# Designing a nanobody against a putative Leuconostoc transcription regulator

Target, a putative transcription regulator from Leuconostoc: MSKLNTQLLKGSLEGAMLLIISRENVYGYVLNQRLQASGFNTVADGTIYPALQKLQREGYIIGKMQQSPDGPARKYFKITPAGKQYLALFISAWEQLQTNMGRLIDANKTIN

Starting nanobody, numbered sequentially along its chain: EVQLVESGGGLVQAGGSLRLSCVASGIDISNSQLAWYRQPPGNERDWVATIDPIDKFYADSVKGRFTVSRDNAKNTLYLQMNSLEPEDTATYYCWDERNNIWGQGTLVTVSS

This is the structural model for those sequences.
């Protein structure tokens, strides 16, 4: 995996994690599977837990022990009200960035 | 392959202390959710404690007496058991959430 690809993924990982956590109750293994299914195929376990620690430290998510339908009790993550507010800001900022970069990329294709 | 090997069980007098170890291979415990369970004679496995990179959780019956910890350099999970009671007599198992793998167990007998 290129260093550039890794840098771009870091900018989106926390937002992607919050999007998943906001839509369903997940524990670490399932969160990783959802990230991979969404195209975050190069995210290692060592990357996910530091990001979860940061989100929890900022008050955006909480962890709770819950019974799992597929086995023993696991730590599930839930988004907090502060996390929902942050996610909304993240989505808005990302959509604007995506629009701005899209315009520049399209202009470059026209020149070529 | 993932493998978990418990050790440190034995016979101890009520009020005593014991430290259990669980050596992991095939996973990096620094990024894992791991747990201790126990199975009293003739009973089902009961949750004891869970640790991940962020949090530690304990069953009410062991809070204040048991401490879960890890040594990432040795890839080893620990359970420090203090103020042991005869009701703590059980086979103790470590469990890896991601792979749903159990160790073979280590027997703890607490005599009155």
């Amino acid at each position: 995996m290129s260093k550039l690809n890794t840098q771009l993924l870091k900018g989106s990982l926390e937002g992607a994690m919050l999007l998943i956590i906001s839509r369903e109750n997940v524990y670490g293994y399932v969160l990783n599977q959802r990230l991979q299914a969404s195209g975050f195929n190069t995210v290692a376990d060592g990357t996910i837990y530091p990001a979860l620690q940061k989100l929890q430290r900022e008050g955006y998510i909480i962890g709770k022990m819950q019974q799992s339908p597929d086995g023993p009790a696991r730590k599930y993550f839930k988004i907090t009200p502060a996390g929902k507010q942050y996610l909304a800001l993240f989505i808005s900022a990302w959509e604007q960035l995506q629009t701005n970069m899209g315009r520049l990329i399209d202009a470059n294709k026209t020149i070529n | 392959e993932v493998q978990l090997v418990e050790s440190g069980g034995g016979l101890v007098q009520a009020g005593g202390s014991l430290r259990l170890s669980c050596v992991a291979s095939g996973i990096d415990i620094s990024n894992s959710q791991l747990a201790w369970y126990r199975q009293p004679p003739g009973n089902e496995r009961d949750w004891v404690a869970t640790i991940d990179p962020i949090d530690k959780f304990y069953a009410d019956s062991v809070k204040g007496r048991f401490t879960v910890s890890r040594d990432n350099a040795k890839n080893t999970l620990y359970l420090q058991m203090n103020s042991l009671e005869p009701e703590d007599t059980a086979t103790y198992y470590c469990w890896d959430e991601r792979n749903n793998i159990w160790g073979q167990g280590t027997l703890v007998t607490v005599s009155s």

All structures here, and all gains and losses in binding, were computational estimates rather than measurements.

## Trial 1: Asp52 to Asn, Asp55 to Arg, Glu97 to Asp

With these three substitutions, predicted binding went down relative to the reference, the best design so far and initially the starting nanobody. In the binder's CDR2 loop, Asp52 and Asp55 had both formed salt bridges with target Lys75, while Glu97 in CDR3 had rested against target Tyr27 and Arg74. The variant could not be placed reliably. Removing two negative charges and adding a positive one beside a lysine was a plausible cause, though no substitution was isolated.

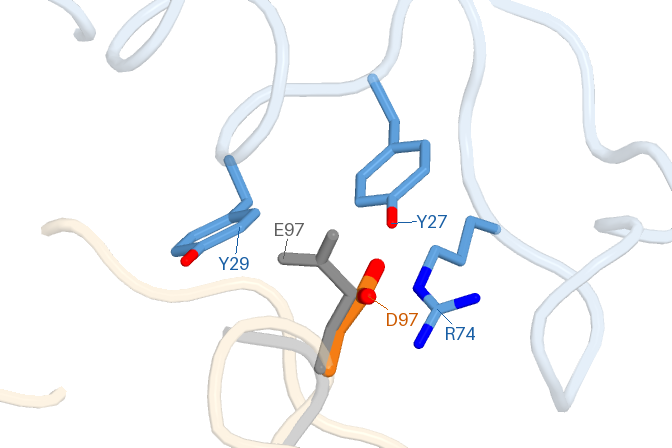
Glu97 to Asp near target Tyr27, Tyr29 and Arg74, with the old side chain gray, the new one orange and target residues blue. Dashes in these pictures mark polar contacts in a single prediction; the description keeps to bonds found in a majority of the models.

## Trial 2: Ile54 to Phe

Ile54 to Phe appeared detrimental to predicted binding. This CDR2 isoleucine had lain against Leu52, Gln53 and Gln56 of the target. No dependable complex emerged with phenylalanine, suggesting that the site favored isoleucine's shape over extra hydrophobic bulk.

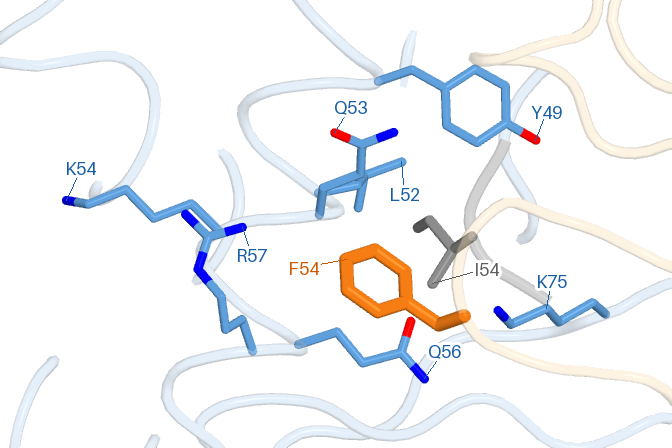
Ile54 to Phe, with target Leu52, Gln53 and Gln56.

## Trial 3: Thr50 to Val, Trp95 to Ile, Glu97 to Ile

Computed against the reference, this trio was negative for binding. Binder Thr50 had touched target Met65, and Trp95 had covered target Pro72 and Arg74, next to Glu97. The variant's position was uncertain. Isoleucines offered neither a broad ring nor a polar tip, either of which might have mattered near an arginine.

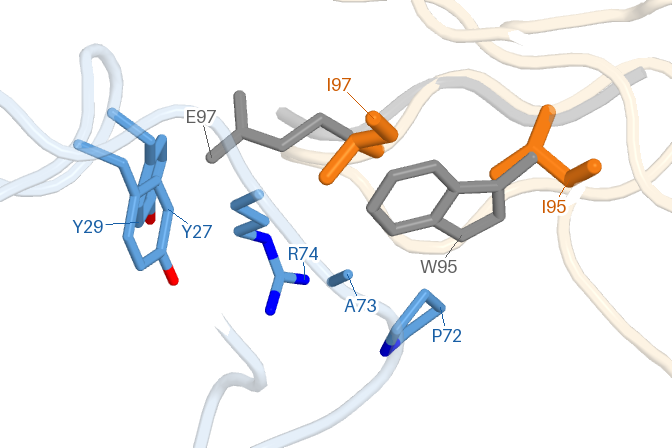
Glu97 to Ile and Trp95 to Ile, with target Tyr27, Pro72 and Arg74.

## Trial 4: Asp55 to Asn, Glu97 to Asp, Arg98 to Ser

Incorporating these substitutions reduced predicted affinity and left no convincing binding geometry. Binder Asp55 had paired with target Lys75, and Arg98 in CDR3 with target Asp45. Neutral asparagine and serine could form neither salt bridge, which may have outweighed any effect of shortening Glu97.

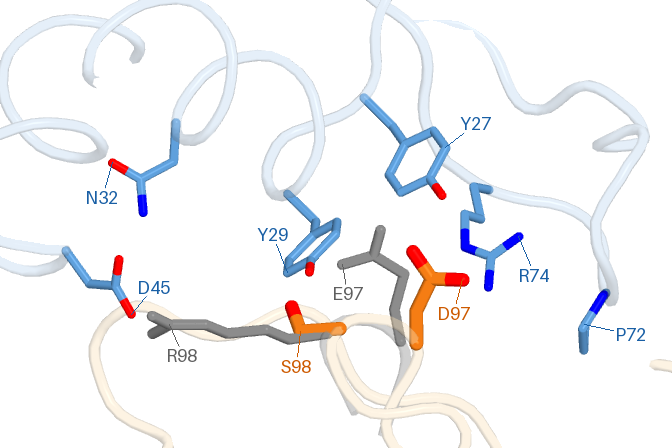
Glu97 to Asp and Arg98 to Ser, with target Tyr27, Asp45 and Arg74.

## Trial 5: Asp55 to Leu

The Asp55 to Leu change hurt modelled binding, and the nanobody found no reliable placement. Besides pairing with target Lys75, the aspartate had hydrogen-bonded to target Gln56. Leucine, similar in shape but nonpolar, could do neither, so the position probably needed its carboxylate.

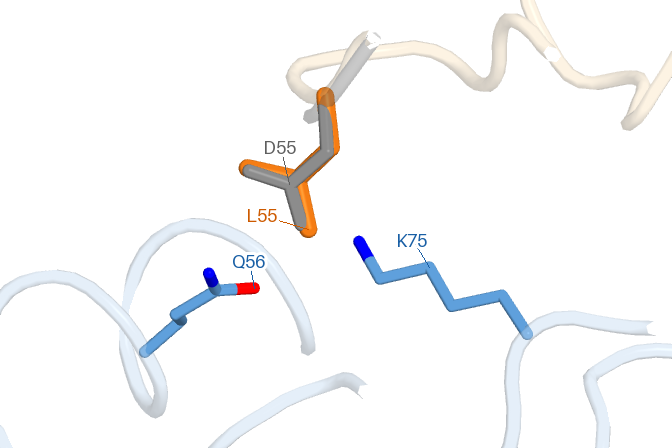
Asp55 to Leu, with target Gln56 and Lys75.

## Trial 6: Gln33 to Leu, Asp52 to His, Phe57 to Val

When these three were combined, predicted binding fell. All had contacted target Lys75: Gln33 in CDR1 hydrogen-bonded to its backbone, Asp52 met its charge, and Phe57 in CDR2 lay against it and target Met65. The complex became doubtful, perhaps because the lysine lost several kinds of partner at once.

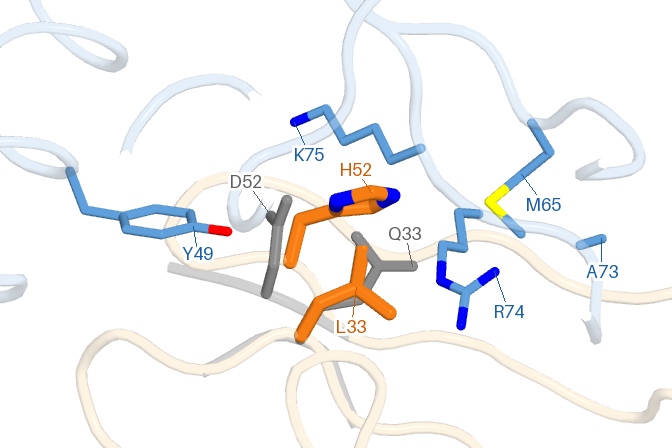
Gln33 to Leu and Asp52 to His, with target Tyr49, Arg74 and Lys75.

## Trial 7: Ile54 to Leu, Asp55 to Thr, Phe57 to Tyr

These CDR2 substitutions appeared unfavorable for computed binding, with no trustworthy pose to inspect. Leucine and tyrosine were conservative replacements, whereas threonine removed a charge facing target Lys75. That loss fitted the other results at binder position 55, but the contributions could not be separated.

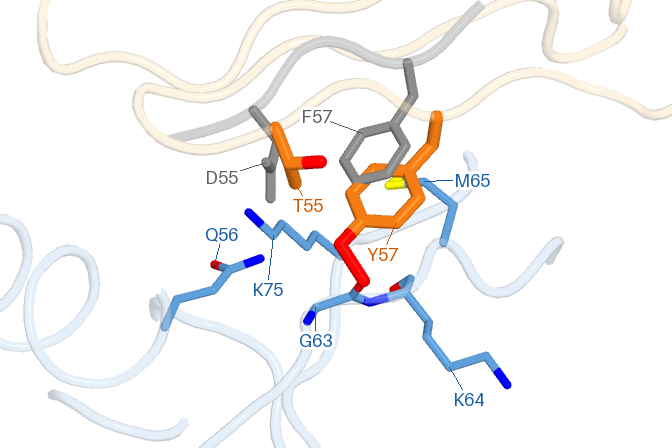
Phe57 to Tyr and Asp55 to Thr, with target Gln56, Met65 and Lys75.

## Trial 8: Gln33 to Tyr, Asp52 to Pro, Phe57 to Leu

Compared with the reference, this set had a negative computed outcome. It again altered three binder residues around target Lys75, and the model settled on no clear arrangement. Proline both removed a charge and constrained the CDR2 backbone, although the bulkier residue at 33 or the missing ring at 57 could also have contributed.

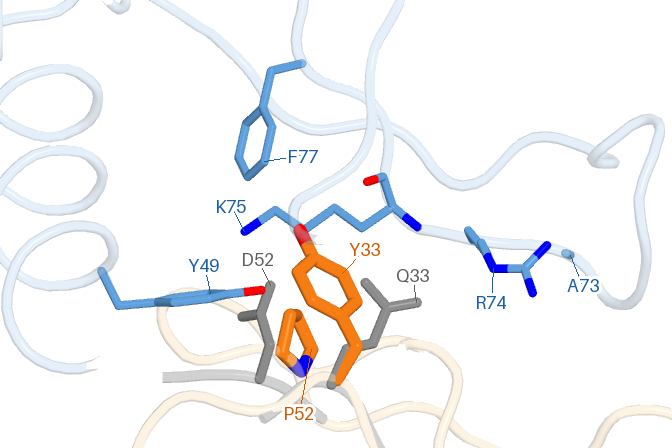
Gln33 to Tyr and Asp52 to Pro, with target Tyr49, Arg74 and Lys75.

## Trial 9: Asp52 to Ser

Introducing Asp52 to Ser lowered predicted affinity. The aspartate had leaned on target Tyr49 while pairing with target Lys75, and without it the placement was unreliable. A short, neutral hydroxyl apparently could not stand in for the carboxylate.

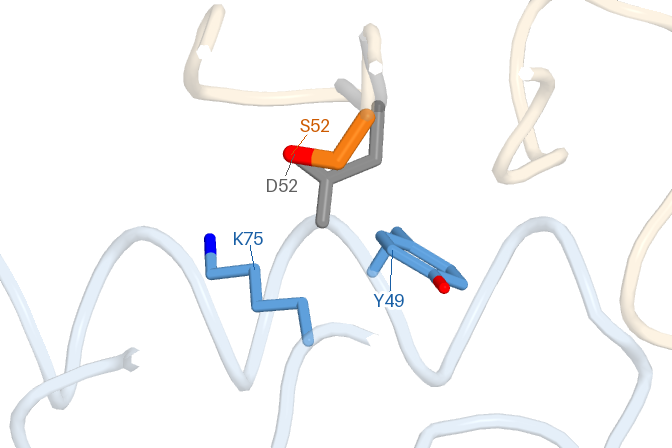
Asp52 to Ser, with target Tyr49 and Lys75.

## Trial 10: Ser32 to Thr

The Ser32 to Thr change helped predicted binding, and the variant became the reference. Neither side chain at this CDR1 position touched the target consistently. New contacts appeared elsewhere: binder Asn31 and Ile54 reached target Tyr49, and binder Gln33 reached target Arg74. Threonine's extra methyl group may have adjusted the loop, but direct contacts did not explain the gain.

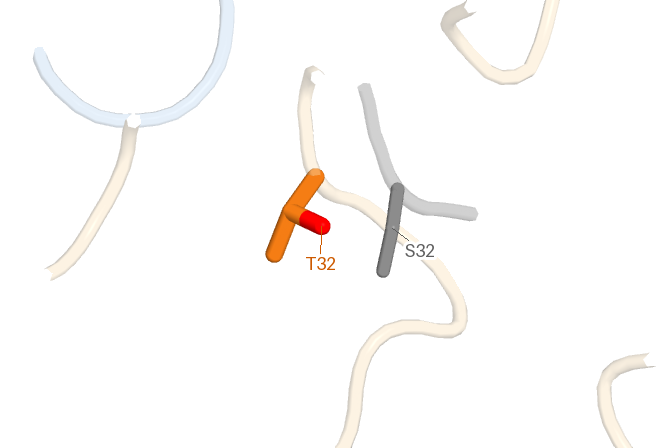
Ser32 to Thr, with no target residue close enough to be drawn.

## Trial 11: Arg98 to Met

With Arg98 to Met, predicted binding dropped sharply, and no credible complex remained. In the reference, this arginine had rested on target Tyr29 and formed a salt bridge with target Asp45. Methionine kept a long side chain but presumably left that acid without a positive partner.

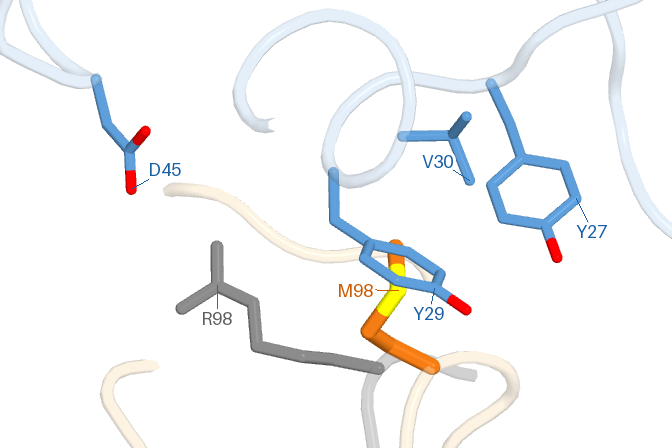
Arg98 to Met, with target Tyr29 and Asp45.

## Trial 12: Pro53 to Ala, Arg98 to Met, Asn99 to Lys

This combination appeared beneficial to predicted binding and became the reference. The nanobody shifted on the target. Binder Lys99 took over the salt bridge to target Asp45, from a position that had made no steady contact, while Met98 settled against target Gly28, Ile48 and Tyr49. In CDR2, Pro53 had packed against target Tyr49, whereas Ala53 hydrogen-bonded to it through the backbone.

Binder Glu97 also gained a hydrogen bond to the backbone of target Gly28, although Asn31 and Gln33 lost some contacts. Since Met98 alone had fared badly, its value depended on its companions. Most plausibly, moving the charge to 99 freed 98 for hydrophobic packing, but neither Lys99 nor Ala53 was introduced alone.

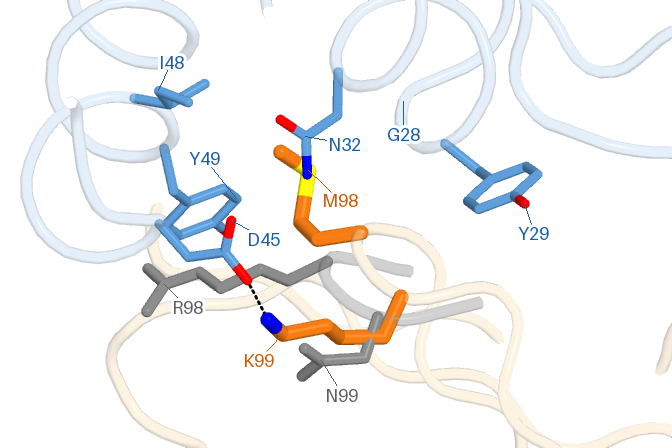
Arg98 to Met and Asn99 to Lys, with target Gly28, Asp45, Ile48 and Tyr49.

## Trial 13: Asp52 to Ser, Met98 to Ile, Asn100 to Asp

Computed against the new reference, these substitutions were strongly negative for binding, and the pose became uncertain. Serine gave up a salt bridge to target Lys75, branched isoleucine replaced the flexible methionine, and aspartate added a charge where binder Asn100 had touched target Tyr29. Ser52 was already suspect, so little could be concluded about the other two.

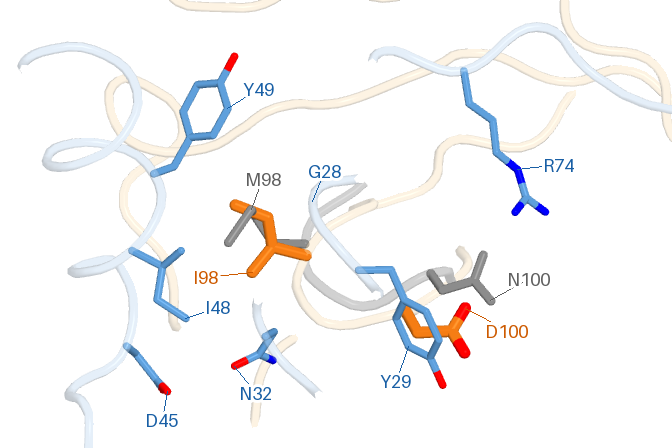
Met98 to Ile and Asn100 to Asp, with target Tyr29, Asp45, Ile48 and Tyr49.

## Trial 14: Lys99 to His

Incorporating Lys99 to His reduced modelled affinity. Lysine had formed a salt bridge with target Asp45, which the shorter, mostly neutral histidine only grazed. Binder Trp95 and Asn100 also lost contact with target Tyr27 and Tyr29, respectively. New contacts from binder Ala53 and Glu97 apparently did not compensate for the missing charge pair.

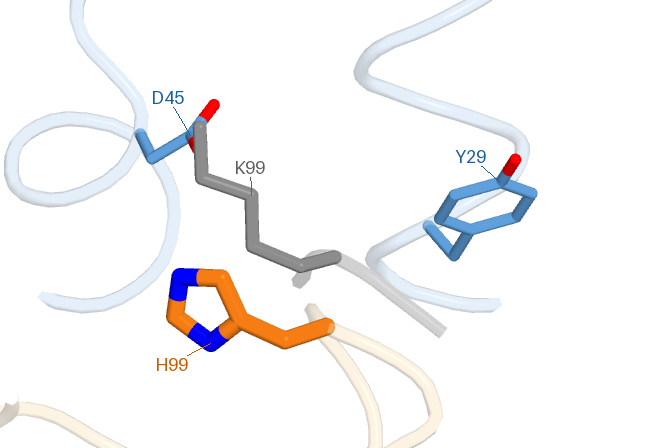
Lys99 to His, with target Tyr29 and Asp45.

## Trial 15: Thr32 to Ser, Ala53 to Phe, Phe57 to Gln

This triple change hurt predicted binding greatly and yielded no dependable structure. Binder Thr32 had just brushed target Tyr49, Ala53 had hydrogen-bonded to that tyrosine, and Phe57 had lain against target Lys75. Undoing the earlier threonine gain, crowding position 53 and losing the ring at 57 were all possible causes.

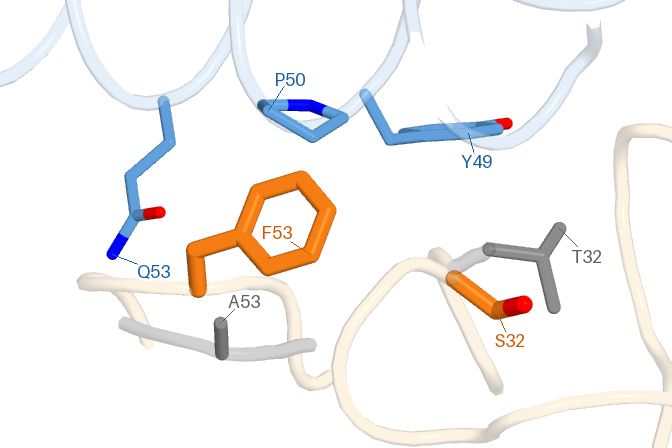
Ala53 to Phe and Thr32 to Ser, with target Tyr49, Pro50 and Gln53.

## Trial 16: Asp52 to Ser

When Asp52 to Ser was tried on the current reference, predicted binding fell steeply, with no well-defined complex. The aspartate had still contacted target Tyr49 and Lys75 after the shift in pose. Two isolated losses in different backgrounds suggested that its salt bridge anchored the interface.

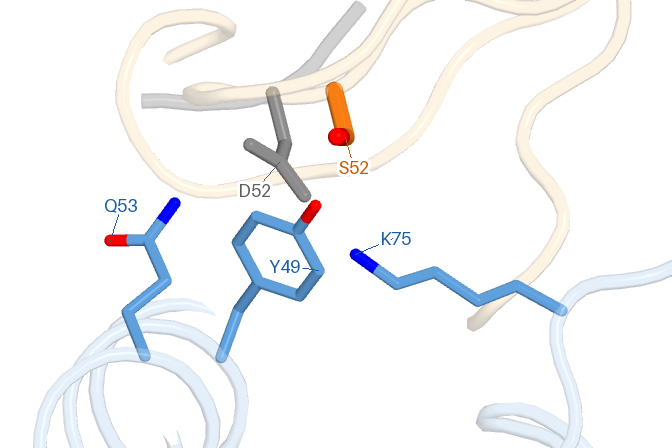
Asp52 to Ser, with target Tyr49, Gln53 and Lys75.

## Trial 17: Asn100 to Leu

Asn100 to Leu appeared harmful to computed binding. Both versions of this CDR3 residue rested on target Tyr29. Binder Ala53 gained a contact with target Gln53, but binder Trp95 lost target Tyr27 and Arg74, and Glu97 lost its hydrogen bond to target Gly28. Leucine may have preserved the local contact while unsettling the surrounding loop.

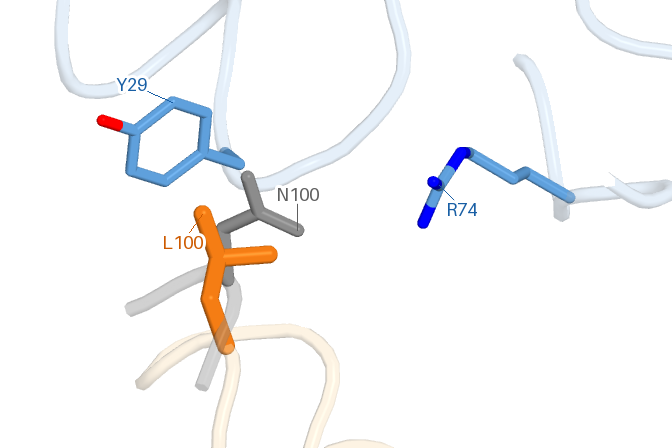
Asn100 to Leu, with target Tyr29 and Arg74.

## Trial 18: Ile54 to Pro, Glu97 to Arg, Lys99 to Arg

Relative to the reference, the computed outcome of this set was strongly negative, and the variant could not be positioned with confidence. Binder Ile54 had packed against target Gln53, Gln56 and Arg57, and Glu97 had hydrogen-bonded to the target backbone at Gly28 and Tyr29. Arg99 kept its charge, so a proline in CDR2 or charge reversal at 97 seemed likelier causes, though neither was isolated.

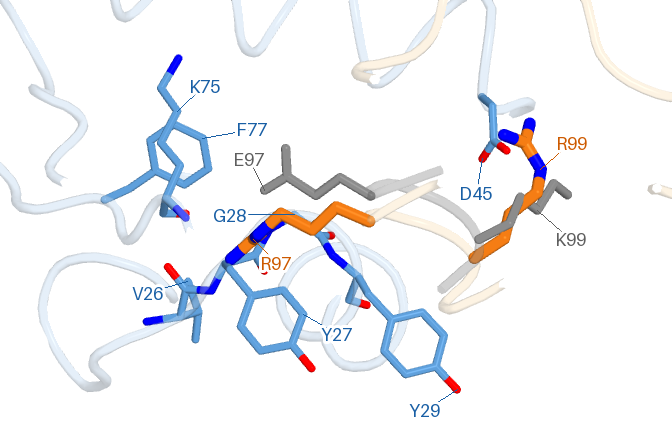
Glu97 to Arg and Lys99 to Arg, with target Gly28, Tyr29 and Asp45.

## Trial 19: Glu97 to Asp

Incorporating Glu97 to Asp boosted predicted affinity, and the substitution was kept. Glutamate had used its side chain to bond to the backbone of target Gly28, and its own backbone for target Tyr29. Aspartate's side chain bonded to the backbone of both, while giving up contact with target Tyr27. Binder Met98 also reached target Asp45.

The shorter carboxylate probably fitted these backbone NH groups better. The same substitution had accompanied losses in trials 1 and 4, but in an earlier pose and alongside the removal of salt bridges.

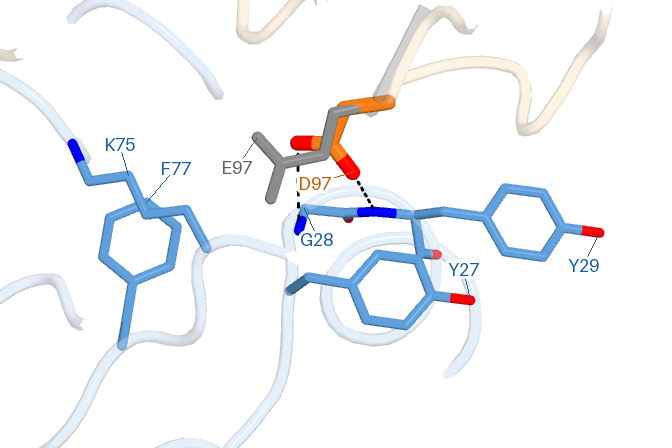
Glu97 to Asp, with target Tyr27, Gly28 and Tyr29.

## The final design and what the target wants

The best design came from trial 19 and carried Ser32 to Thr, Pro53 to Ala, Glu97 to Asp, Arg98 to Met and Asn99 to Lys. Its predicted binding was far better than the starting nanobody's, although the modelled interface was only moderately certain.

Final sequence: EVQLVESGGGLVQAGGSLRLSCVASGIDISNTQLAWYRQPPGNERDWVATIDAIDKFYADSVKGRFTVSRDNAKNTLYLQMNSLEPEDTATYYCWDDMKNIWGQGTLVTVSS

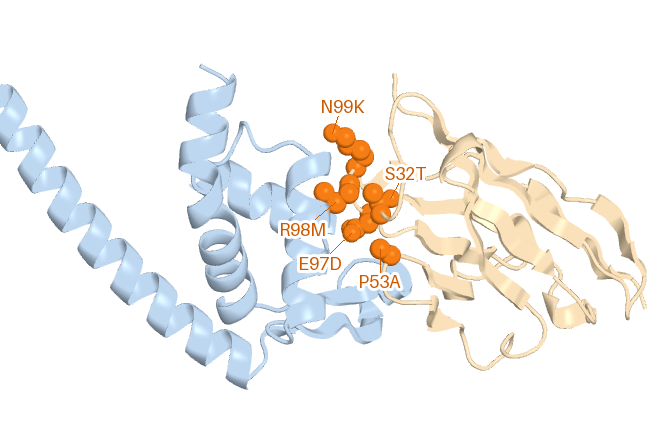
The final complex, with the target pale blue, the binder pale orange and side chains that differ from the start as orange spheres.

The predictions favored partners for two target charges: binder Asp52 and Asp55 for Lys75, and binder Lys99 for Asp45. With that acid paired, flexible, hydrophobic Met98 suited target Gly28 and Ile48, and a short acid at binder position 97 suited the backbone of target Gly28 and Tyr29.

Around these anchors, the predictions favored binder Thr32, small Ala53 beside target Tyr49, Ile54 against target Gln53 and Gln56, and polar Asn100 beside target Tyr29. Binder Gln33, Phe57 and Trp95 held contacts around target Arg74 and Lys75, but were changed only in combinations. Framework Tyr37, Trp47 and Trp102 covered target Met65 and Pro72 and were never varied.

The changes to avoid, according to the predictions, were removing either acid facing target Lys75, leaving target Asp45 without a positive partner, and installing phenylalanine at binder position 54 or leucine at 100.